Engineer: The target is a MarR family winged helix-turn-helix transcriptional regulator from an unclassified Microbacterium.

Target sequence: MREETRAEGIDRDRRAPDAAGADDADRNAAGADDADRDAAVHELEAEFSALFVRARKAIAEAANAVSPGLQPGAYKVFTTIARRSGCTLSALADELGLDKGQLSRAVTELEGLGLVSRTPDPDDRRAQLLALTEHGSAQLSAAQTGRRRAMDASLSTWPVQDIRHLSRLLHALSGGLERHPAS

Starting minibinder: SEKAENIKKYFEELRKAMYAFAKDRSKKGKQKFKDTMRSLIKKYGISKSDARLVAIALKIEYFNENAPFEKPGKDGQSFFEILDEAAEEVLKKL

Structure prediction before any mutation:
């Protein structure tokens, strides 16, 4: 019996390890390695699926914390304006890949909630600049503080090198899609 | 390497199929996605594990771009649940 099967005591072809036994054992070992790799990646897929469910729920909770009933899509528009304060509606639509009409309605809703304001661009009176109001900034800060506390609690027992290692593995997994500014 | 290049091509073409599936989640849309995925796996010689890794990468990208705007599907099923089901049906038959 070939000890390198690593099928871990299961070998359905064991009763046929004849003259081609070495080649069959190598193919069986390669097949067992492929199956083990597939099982491991399948487990990883399941972990990501669970993570996406939790992340989607966290987004909805953050939206509601900013303003009760705020939809996740409008929340995304809101946080994008916060990051790009002083942007135009057109620039925001381009970044989010949204129809300008859909975006305009979301911004109007955010204005009605007192979260966002429009101000004339001093360099182009036909353009409107979007920014968070003082109330919007306060609501966002409170929602983000809660989220940061939850993340900190989850990672509090992790060595820093493990957090950084995970970051490198995630970067490698997504094919280096997170770009670094180097040209 | 040729393997890395083939995985990249698979990723790019599967992305298009995934977005088409996101827009048509009917039984016909599901079958079209499955047929396309199977064809691309054969075309580029993609292993099961690499296909799963590409699926993860695509879902991360889709989530980052679309999750706040995603609406529940018929019966409340998420797109990722529908996508995972379709992809698994292809991979189980390889």
């Amino acid at each position: 019996m070939r000890e390198e099967t690593r099928a871990e005591g299961i070998d359905r072809d064991r009763r046929a390890p004849d003259a081609a036994g070495a080649d069959d054992a190598d193919r069986n070992a390669a097949g067992a390695d492929d199956a083990d790799r597939d099982a491991a990646v399948h487990e990883l897929e399941a972990e990501f699926s669970a993570l996406f469910v939790r992340a989607r729920k966290a987004i909805a909770e953050a939206a509601n914390a900013v303003s009760p009933g705020l939809q996740p899509g409008a929340y995304k528009v809101f946080t994008t304006i916060a990051r790009r304060s002083g942007c135009t509606l057109s620039a925001l639509a381009d970044e989010l890949g949204l129809d300008k009409g859909q975006l305009s309605r979301a911004v109007t809703e955010l204005e009605g909630l007192g979260l966002v304001s429009r101000t004339p661009d001093p360099d182009d009176r036909r353009a409107q600049l979007l920014a968070l109001t003082e109330h919007g900034s306060a609501q966002l800060s409170a929602a983000q503080t809660g989220r940061r506390r939850a993340m900190d609690a989850s990672l509090s027992t992790w060595p820093v090198q493990d957090i950084r290692h995970l970051s490198r593995l995630l970067h490698a997994l997504s094919g280096g899609l997170e770009r670094h500014p180097a040209s | 390497s040729e393997k890395a290049e083939n995985i990249k091509k698979y990723f790019e073409e599967l992305r298009k199929a995934m977005y088409a599936f996101a827009k048509d989640r009917s039984k016909k849309g599901k079958q079209k996605f499955k047929d396309t995925m199977r064809s691309l796996i054969k075309k580029y010689g993609i292993s099961k594990s690499d296909a799963r890794l590409v699926a993860i990468a695509l879902k991360i990208e889709y989530f980052n771009e679309n999750a706040p705007f995603e609406k529940p599907g018929k019966d409340g099923q998420s797109f990722f649940e529908i996508l995972d089901e379709a992809a698994e049906e292809v991979l189980k038959k390889l």

Analyst: Every structure and binding outcome here is a computational prediction, not a measurement.

Engineer: Is the binder mutant with Ala67Val and Pro68Tyr a poorer binder than the starting design?

Analyst: No, it is predicted to bind better, and it becomes the parent. In this binder loop, Ala67 only grazes target Arg56, whereas valine rests against Arg56 and Ile59. Tyr68 keeps proline's contacts with target Pro72 and Lys76 and the backbone hydrogen bond to Gly73. It also reaches target Ile59, which binder Phe63 releases. Fuller hydrophobic packing probably helps, though neither mutation is tested alone.

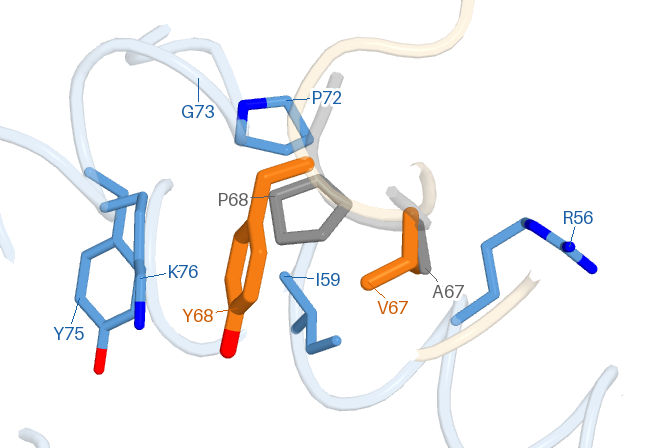
Pro68Tyr and Ala67Val, old side chains gray and new ones orange, with target residues including Arg56, Ile59 and Pro72 in blue. These views use one predicted model apiece and draw its polar contacts as dashes; some don't hold up in repeat predictions, and the text doesn't count them.

Engineer: How would you classify Ala55Tyr with Lys59Leu: affinity-enhancing, affinity-reducing or neutral?

Analyst: Affinity-reducing, by prediction. Both sit on binder helix 3. Tyr55 leans on target Glu45, but Leu59, while still touching target Phe52, loses lysine's salt bridge to Glu45 and hydrogen bond to target Ser49. Packing seems a poor substitute for pairing that charge.

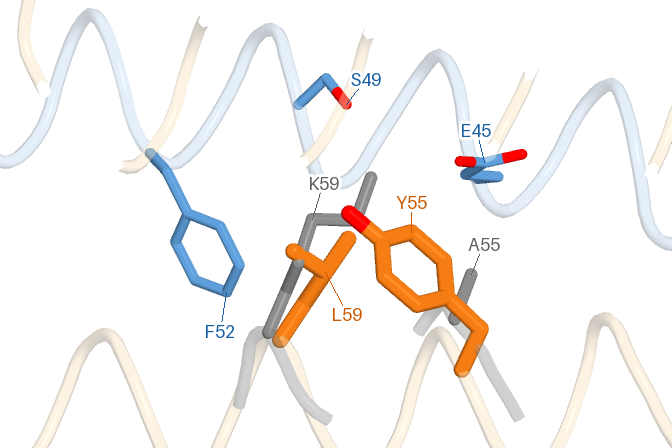
Lys59Leu and Ala55Tyr with target Glu45, Ser49 and Phe52.

Engineer: With Lys59Glu and Glu88His, would the binder hold on more firmly?

Analyst: No, far less firmly in the model. Glu59 keeps target Phe52 but loses both polar links, and its negative charge plausibly repels target Glu45. Binder position 88, on helix 4, only brushes target His42 either way.

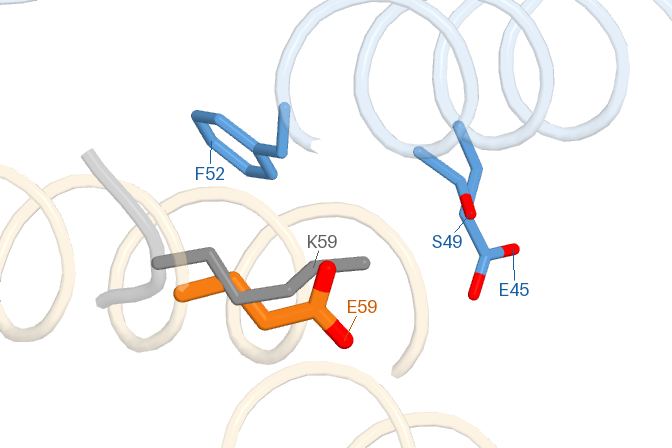
Lys59Glu with target Glu45, Ser49 and Phe52.

Engineer: Is the mutant with Lys59Arg, Ile60Leu and Phe63Asn worse at binding than the parent?

Analyst: Yes, it is predicted to be far worse. In the parent, all three helix 3 residues meet target Phe52, with Ile60 also covering target Phe48, and Phe63 target Ala55 and Arg56. The mutant cannot be placed reliably, so disruption of this hydrophobic cluster is only an inference.

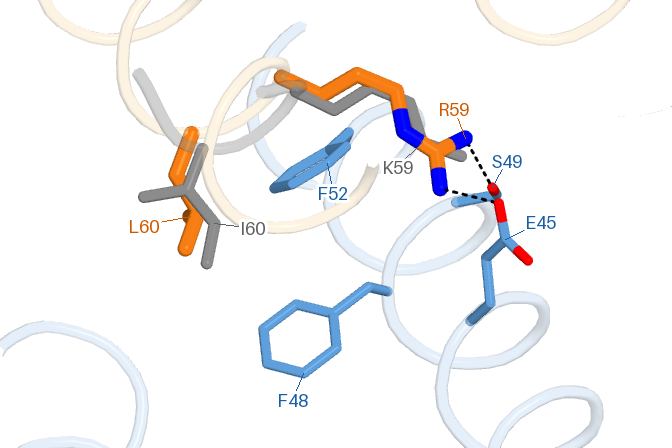
Lys59Arg and Ile60Leu with target Glu45, Phe48, Ser49 and Phe52.

Engineer: Does Ser49Asp make a poorer binder?

Analyst: Yes, a far poorer one is expected. Binder Ser49, on helix 3, lies against target Arg37 and Val41. Aspartate instead puts a negative charge near target Asp38. Repulsion may unseat the helix, since binder Leu53 loses target Val41 and binder Ile60 loses target Phe48.

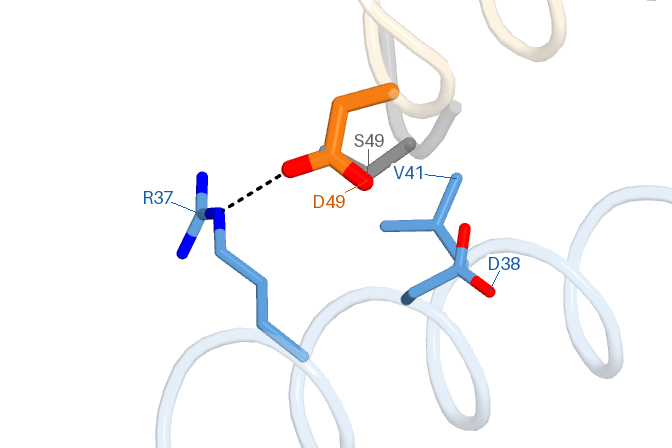
Ser49Asp with target Arg37, Asp38 and Val41.

Engineer: Is Lys93Asp affinity-enhancing, affinity-reducing or neutral?

Analyst: Affinity-reducing, as computed. This helix 4 position has no lasting target contact with either side chain. Binder Phe63 loses target Arg56, but the contacts do not explain why.

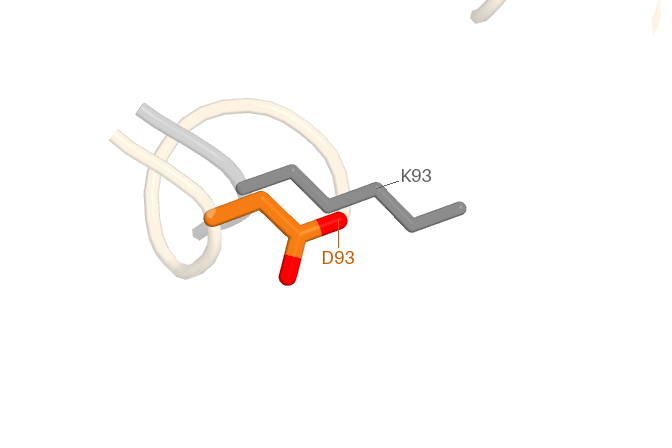
Lys93Asp, with no target residue near enough to draw.

Engineer: Would Tyr68Gly with Ser78Thr give a firmer hold?

Analyst: No, the predicted hold is about as firm as before, and the parent stays. Gly68 gives up tyrosine's packing but keeps the backbone bond to target Gly73, while binder loop position 78 loses its faint touch on target Arg56. New contacts may compensate: binder Phe63 regains target Ile59, and binder Asn64 and Glu65 form backbone hydrogen bonds to target Lys76.

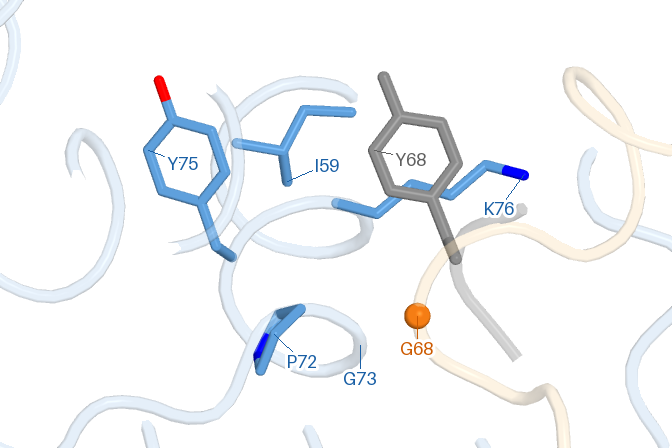
Tyr68Gly with target Ile59, Pro72, Gly73 and Lys76.

Engineer: Is Tyr68Ala with Phe80Leu worse at binding?

Analyst: Yes, far worse in the prediction. Ala68 loses target Ile59, while Leu80, on helix 4, still meets target Phe52. The binder shifts, and its Ser49, Phe63 and Val67 lose target Arg37, Arg56 and Ile59, respectively. Removing two aromatic rings may leave it poorly supported, but their effects cannot be separated.

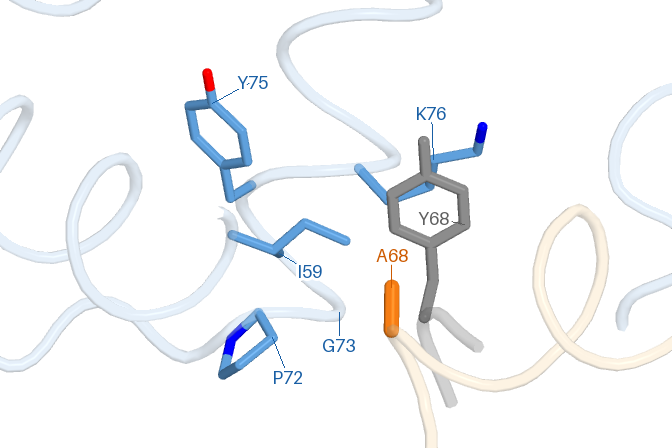
Tyr68Ala with target Ile59, Pro72, Gly73 and Lys76.

Engineer: Is the mutant with Val67Ala and Tyr68Phe a poorer binder?

Analyst: Yes, it is modelled as far poorer. Phe68 keeps tyrosine's contacts, but Ala67 loses target Ile59 and scarcely reaches Arg56, and the binder moves. That suggests valine's packing matters, although the missing tyrosine hydroxyl could contribute.

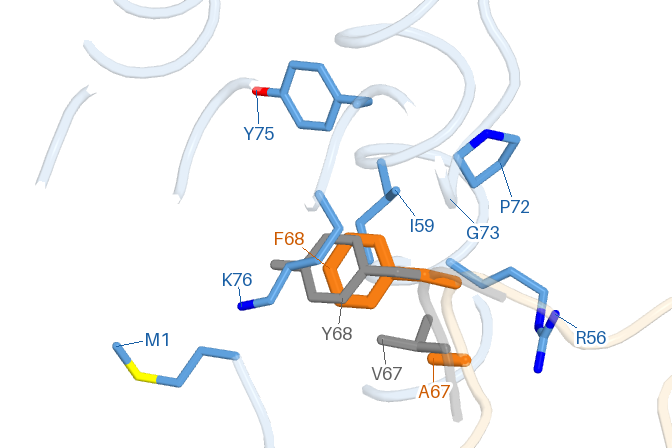
Tyr68Phe and Val67Ala with target Arg56, Ile59, Pro72 and Lys76.

Engineer: How would you classify Ala55Thr?

Analyst: As affinity-reducing, by prediction. Like alanine, threonine hardly reaches target Glu45. Meanwhile binder Lys59 loses its salt bridge to that glutamate, and binder Phe63 loses target Arg56. A new hydrogen bond from binder Ser49 to target Arg37 apparently falls short of compensating.

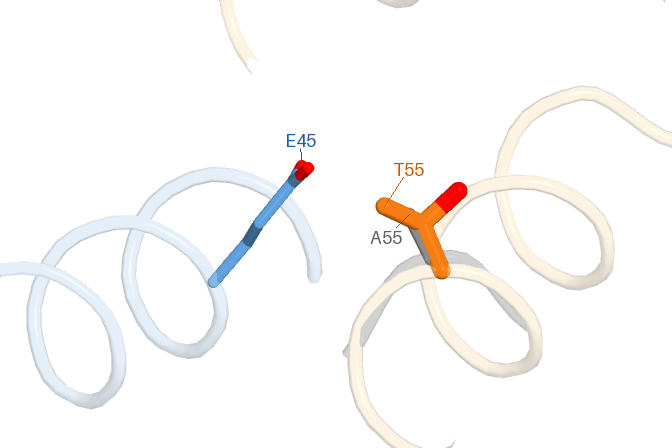
Ala55Thr with target Glu45.

Engineer: With Ile56Met and Ser78Thr, would the binder hold on more firmly?

Analyst: No, far less firmly, as modelled. Met56, on helix 3, keeps target Leu44, Glu45 and Phe48 and adds Leu173, while Thr78 settles against target Arg56. However, binder Phe63 loses that arginine, binder Asp84 loses its hydrogen bond to target Ser49, and binder Glu88 approaches the like-charged target Glu45. These changes may outweigh the added packing.

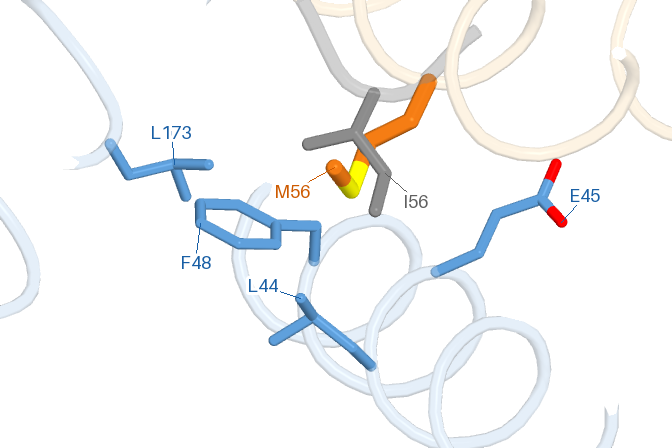
Ile56Met with target Leu44, Glu45, Phe48 and Leu173.

Engineer: Is Val67Ile with Tyr68Ser worse at binding than the parent?

Analyst: Yes, it is expected to be far worse. The parent's pair covers target Arg56, Ile59, Pro72 and Lys76, but the mutant has no dependable bound arrangement to compare. Since glycine at 68 is tolerated in another mutant, losing the ring may not be the whole explanation.

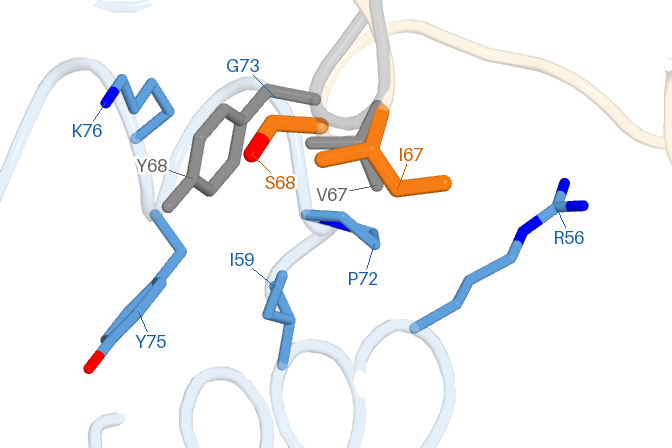
Tyr68Ser and Val67Ile with target Arg56, Ile59, Pro72 and Lys76.

Engineer: Does Ala55Lys make a poorer binder?

Analyst: No, it is predicted to bind better and becomes the parent. Lysine spans the gap that alanine leaves and takes over the salt bridge to target Glu45 from binder Lys59. Target Arg37 gains a hydrogen bond from binder Ser49 and a salt bridge from binder Asp50, though binder Asp84 loses target Ser49. Reach combined with positive charge probably distinguishes lysine from tyrosine and threonine here.

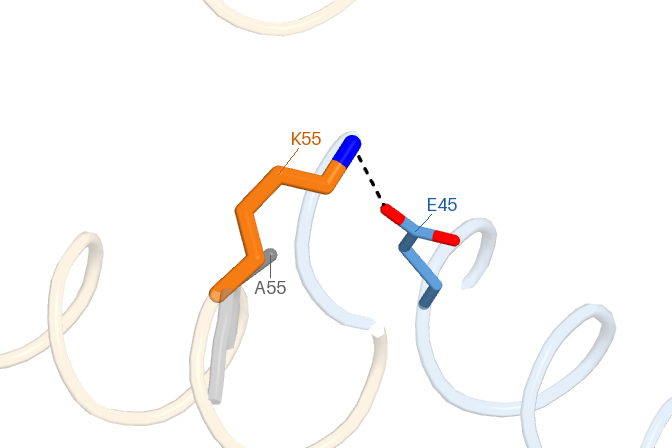
Ala55Lys with target Glu45.

Engineer: Is Arg52Gln with Ile56Arg affinity-enhancing, affinity-reducing or neutral?

Analyst: Strongly affinity-reducing, as computed. The parent's Arg52, on helix 3, bridges target Asp38 and Glu45, and its Ile56 sits against target Leu44 and Phe48. The mutant's placement is uncertain, but glutamine cannot form those salt bridges, and arginine probably suits that hydrophobic patch poorly.

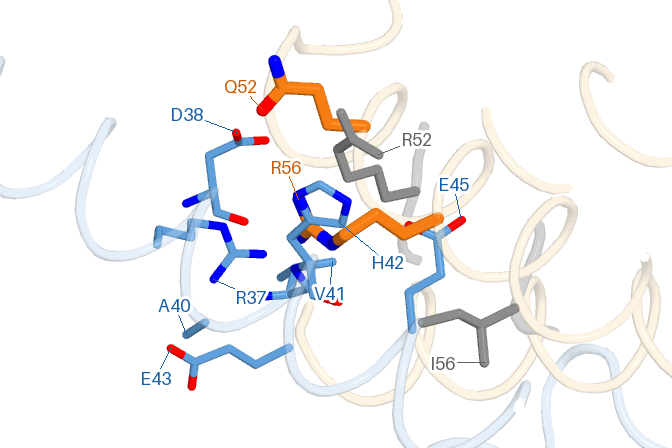
Ile56Arg and Arg52Gln, laid onto the parent's pose, with target Asp38, Val41, His42 and Glu45.

Engineer: Would Lys71Glu give a firmer hold?

Analyst: No, the modelled hold is about the same, so the parent stays. Neither side chain at this binder loop position keeps contact with the target, which probably explains why reversing the charge matters little.

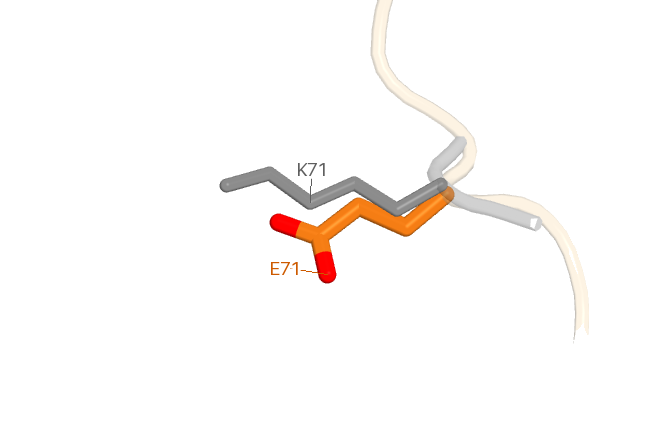
Lys71Glu, with no target residue near enough to draw.

Engineer: Is Arg52Ala with Phe69Asp worse at binding?

Analyst: Yes, it is predicted to be worse. Ala52 loses the salt bridges to target Asp38 and Glu45 and only skims the surface. In the binder loop, Phe69 lies against target Gly73, Lys76 and Leu98, whereas aspartate just grazes Gly73. Either loss could account for the result.

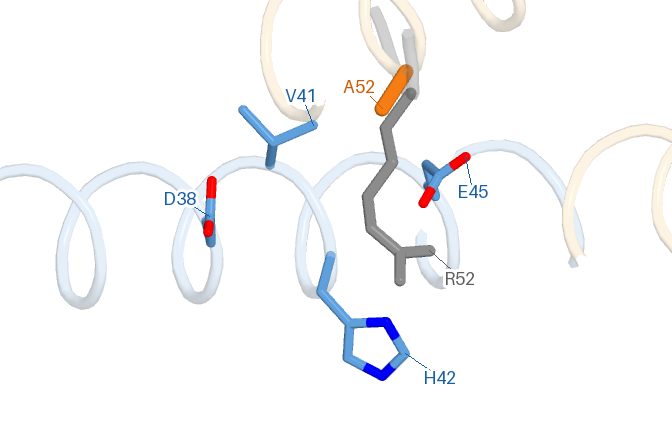
Arg52Ala with target Asp38, Val41, His42 and Glu45.

Engineer: Is the mutant with Phe11Lys, Lys16Thr and Ala57Gln a poorer binder?

Analyst: No, it is a better binder in the prediction, and all three mutations carry forward. On helix 3, Ala57 merely brushes target Leu177, while glutamine rests on target Leu173 and hydrogen-bonds to its backbone. Binder positions 11 and 16, on helix 1, have no lasting target contact before or after. Gln57 offers a plausible explanation, but no mutant isolates it.

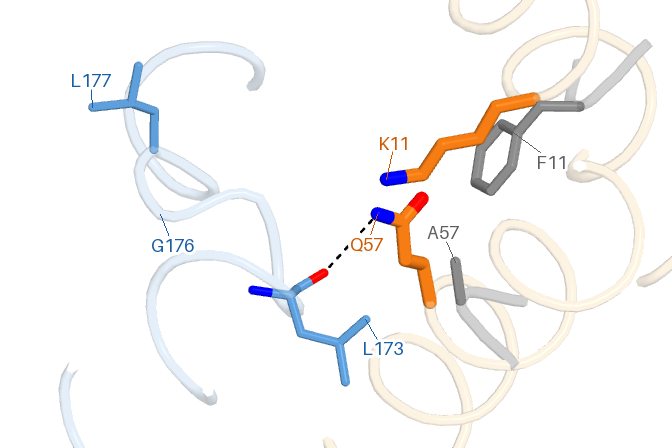
Ala57Gln and Phe11Lys with target Leu173, Gly176 and Leu177.

Engineer: Which design is best overall?

Analyst: The one carrying Phe11Lys, Lys16Thr, Ala55Lys, Ala57Gln, Ala67Val and Pro68Tyr. It is predicted to bind far better than the start, with a confidently modelled interface.

Its sequence: SEKAENIKKYKEELRTAMYAFAKDRSKKGKQKFKDTMRSLIKKYGISKSDARLVKIQLKIEYFNENVYFEKPGKDGQSFFEILDEAAEEVLKKL

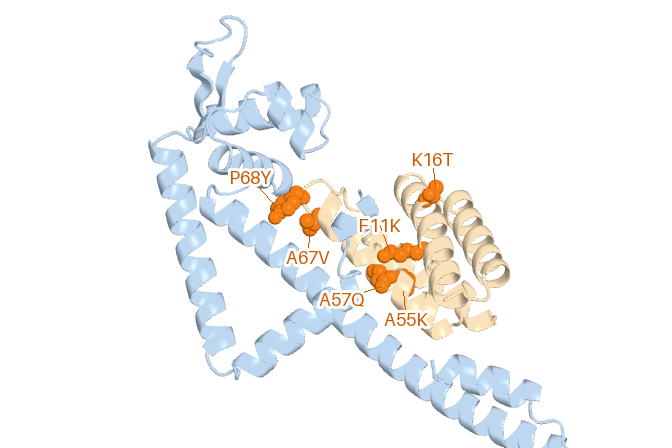
The final complex, with the target pale blue, the binder pale orange and side chains that differ from the start as orange spheres.

Engineer: What does this target want from a binder?

Analyst: The predictions favor long, positive side chains on helix 3: Arg52 for target Asp38 and Glu45, and Lys55 for Glu45. Binder Ser49 and Asp50 supply polar partners for target Arg37, and binder Gln57 reaches the backbone of target Leu173.

They also favor hydrophobic cover for target Leu44, Phe48 and Phe52, provided by binder Ile56, Ile60, Phe63, Phe80 and the long chain of Lys59. In the binder loop, Val67 and aromatic residues at 68 and 69 suit target Ile59, Pro72, Lys76 and Leu98, alongside the backbone bond to Gly73.

They disfavor acidic residues at binder positions 49 and 59, threonine at 55 and, for unclear reasons, aspartate at 93. Combinations that remove Arg52 or replace Ile56, Phe63 or Val67 also fare poorly, though there, as at 59, no single mutation can take the blame.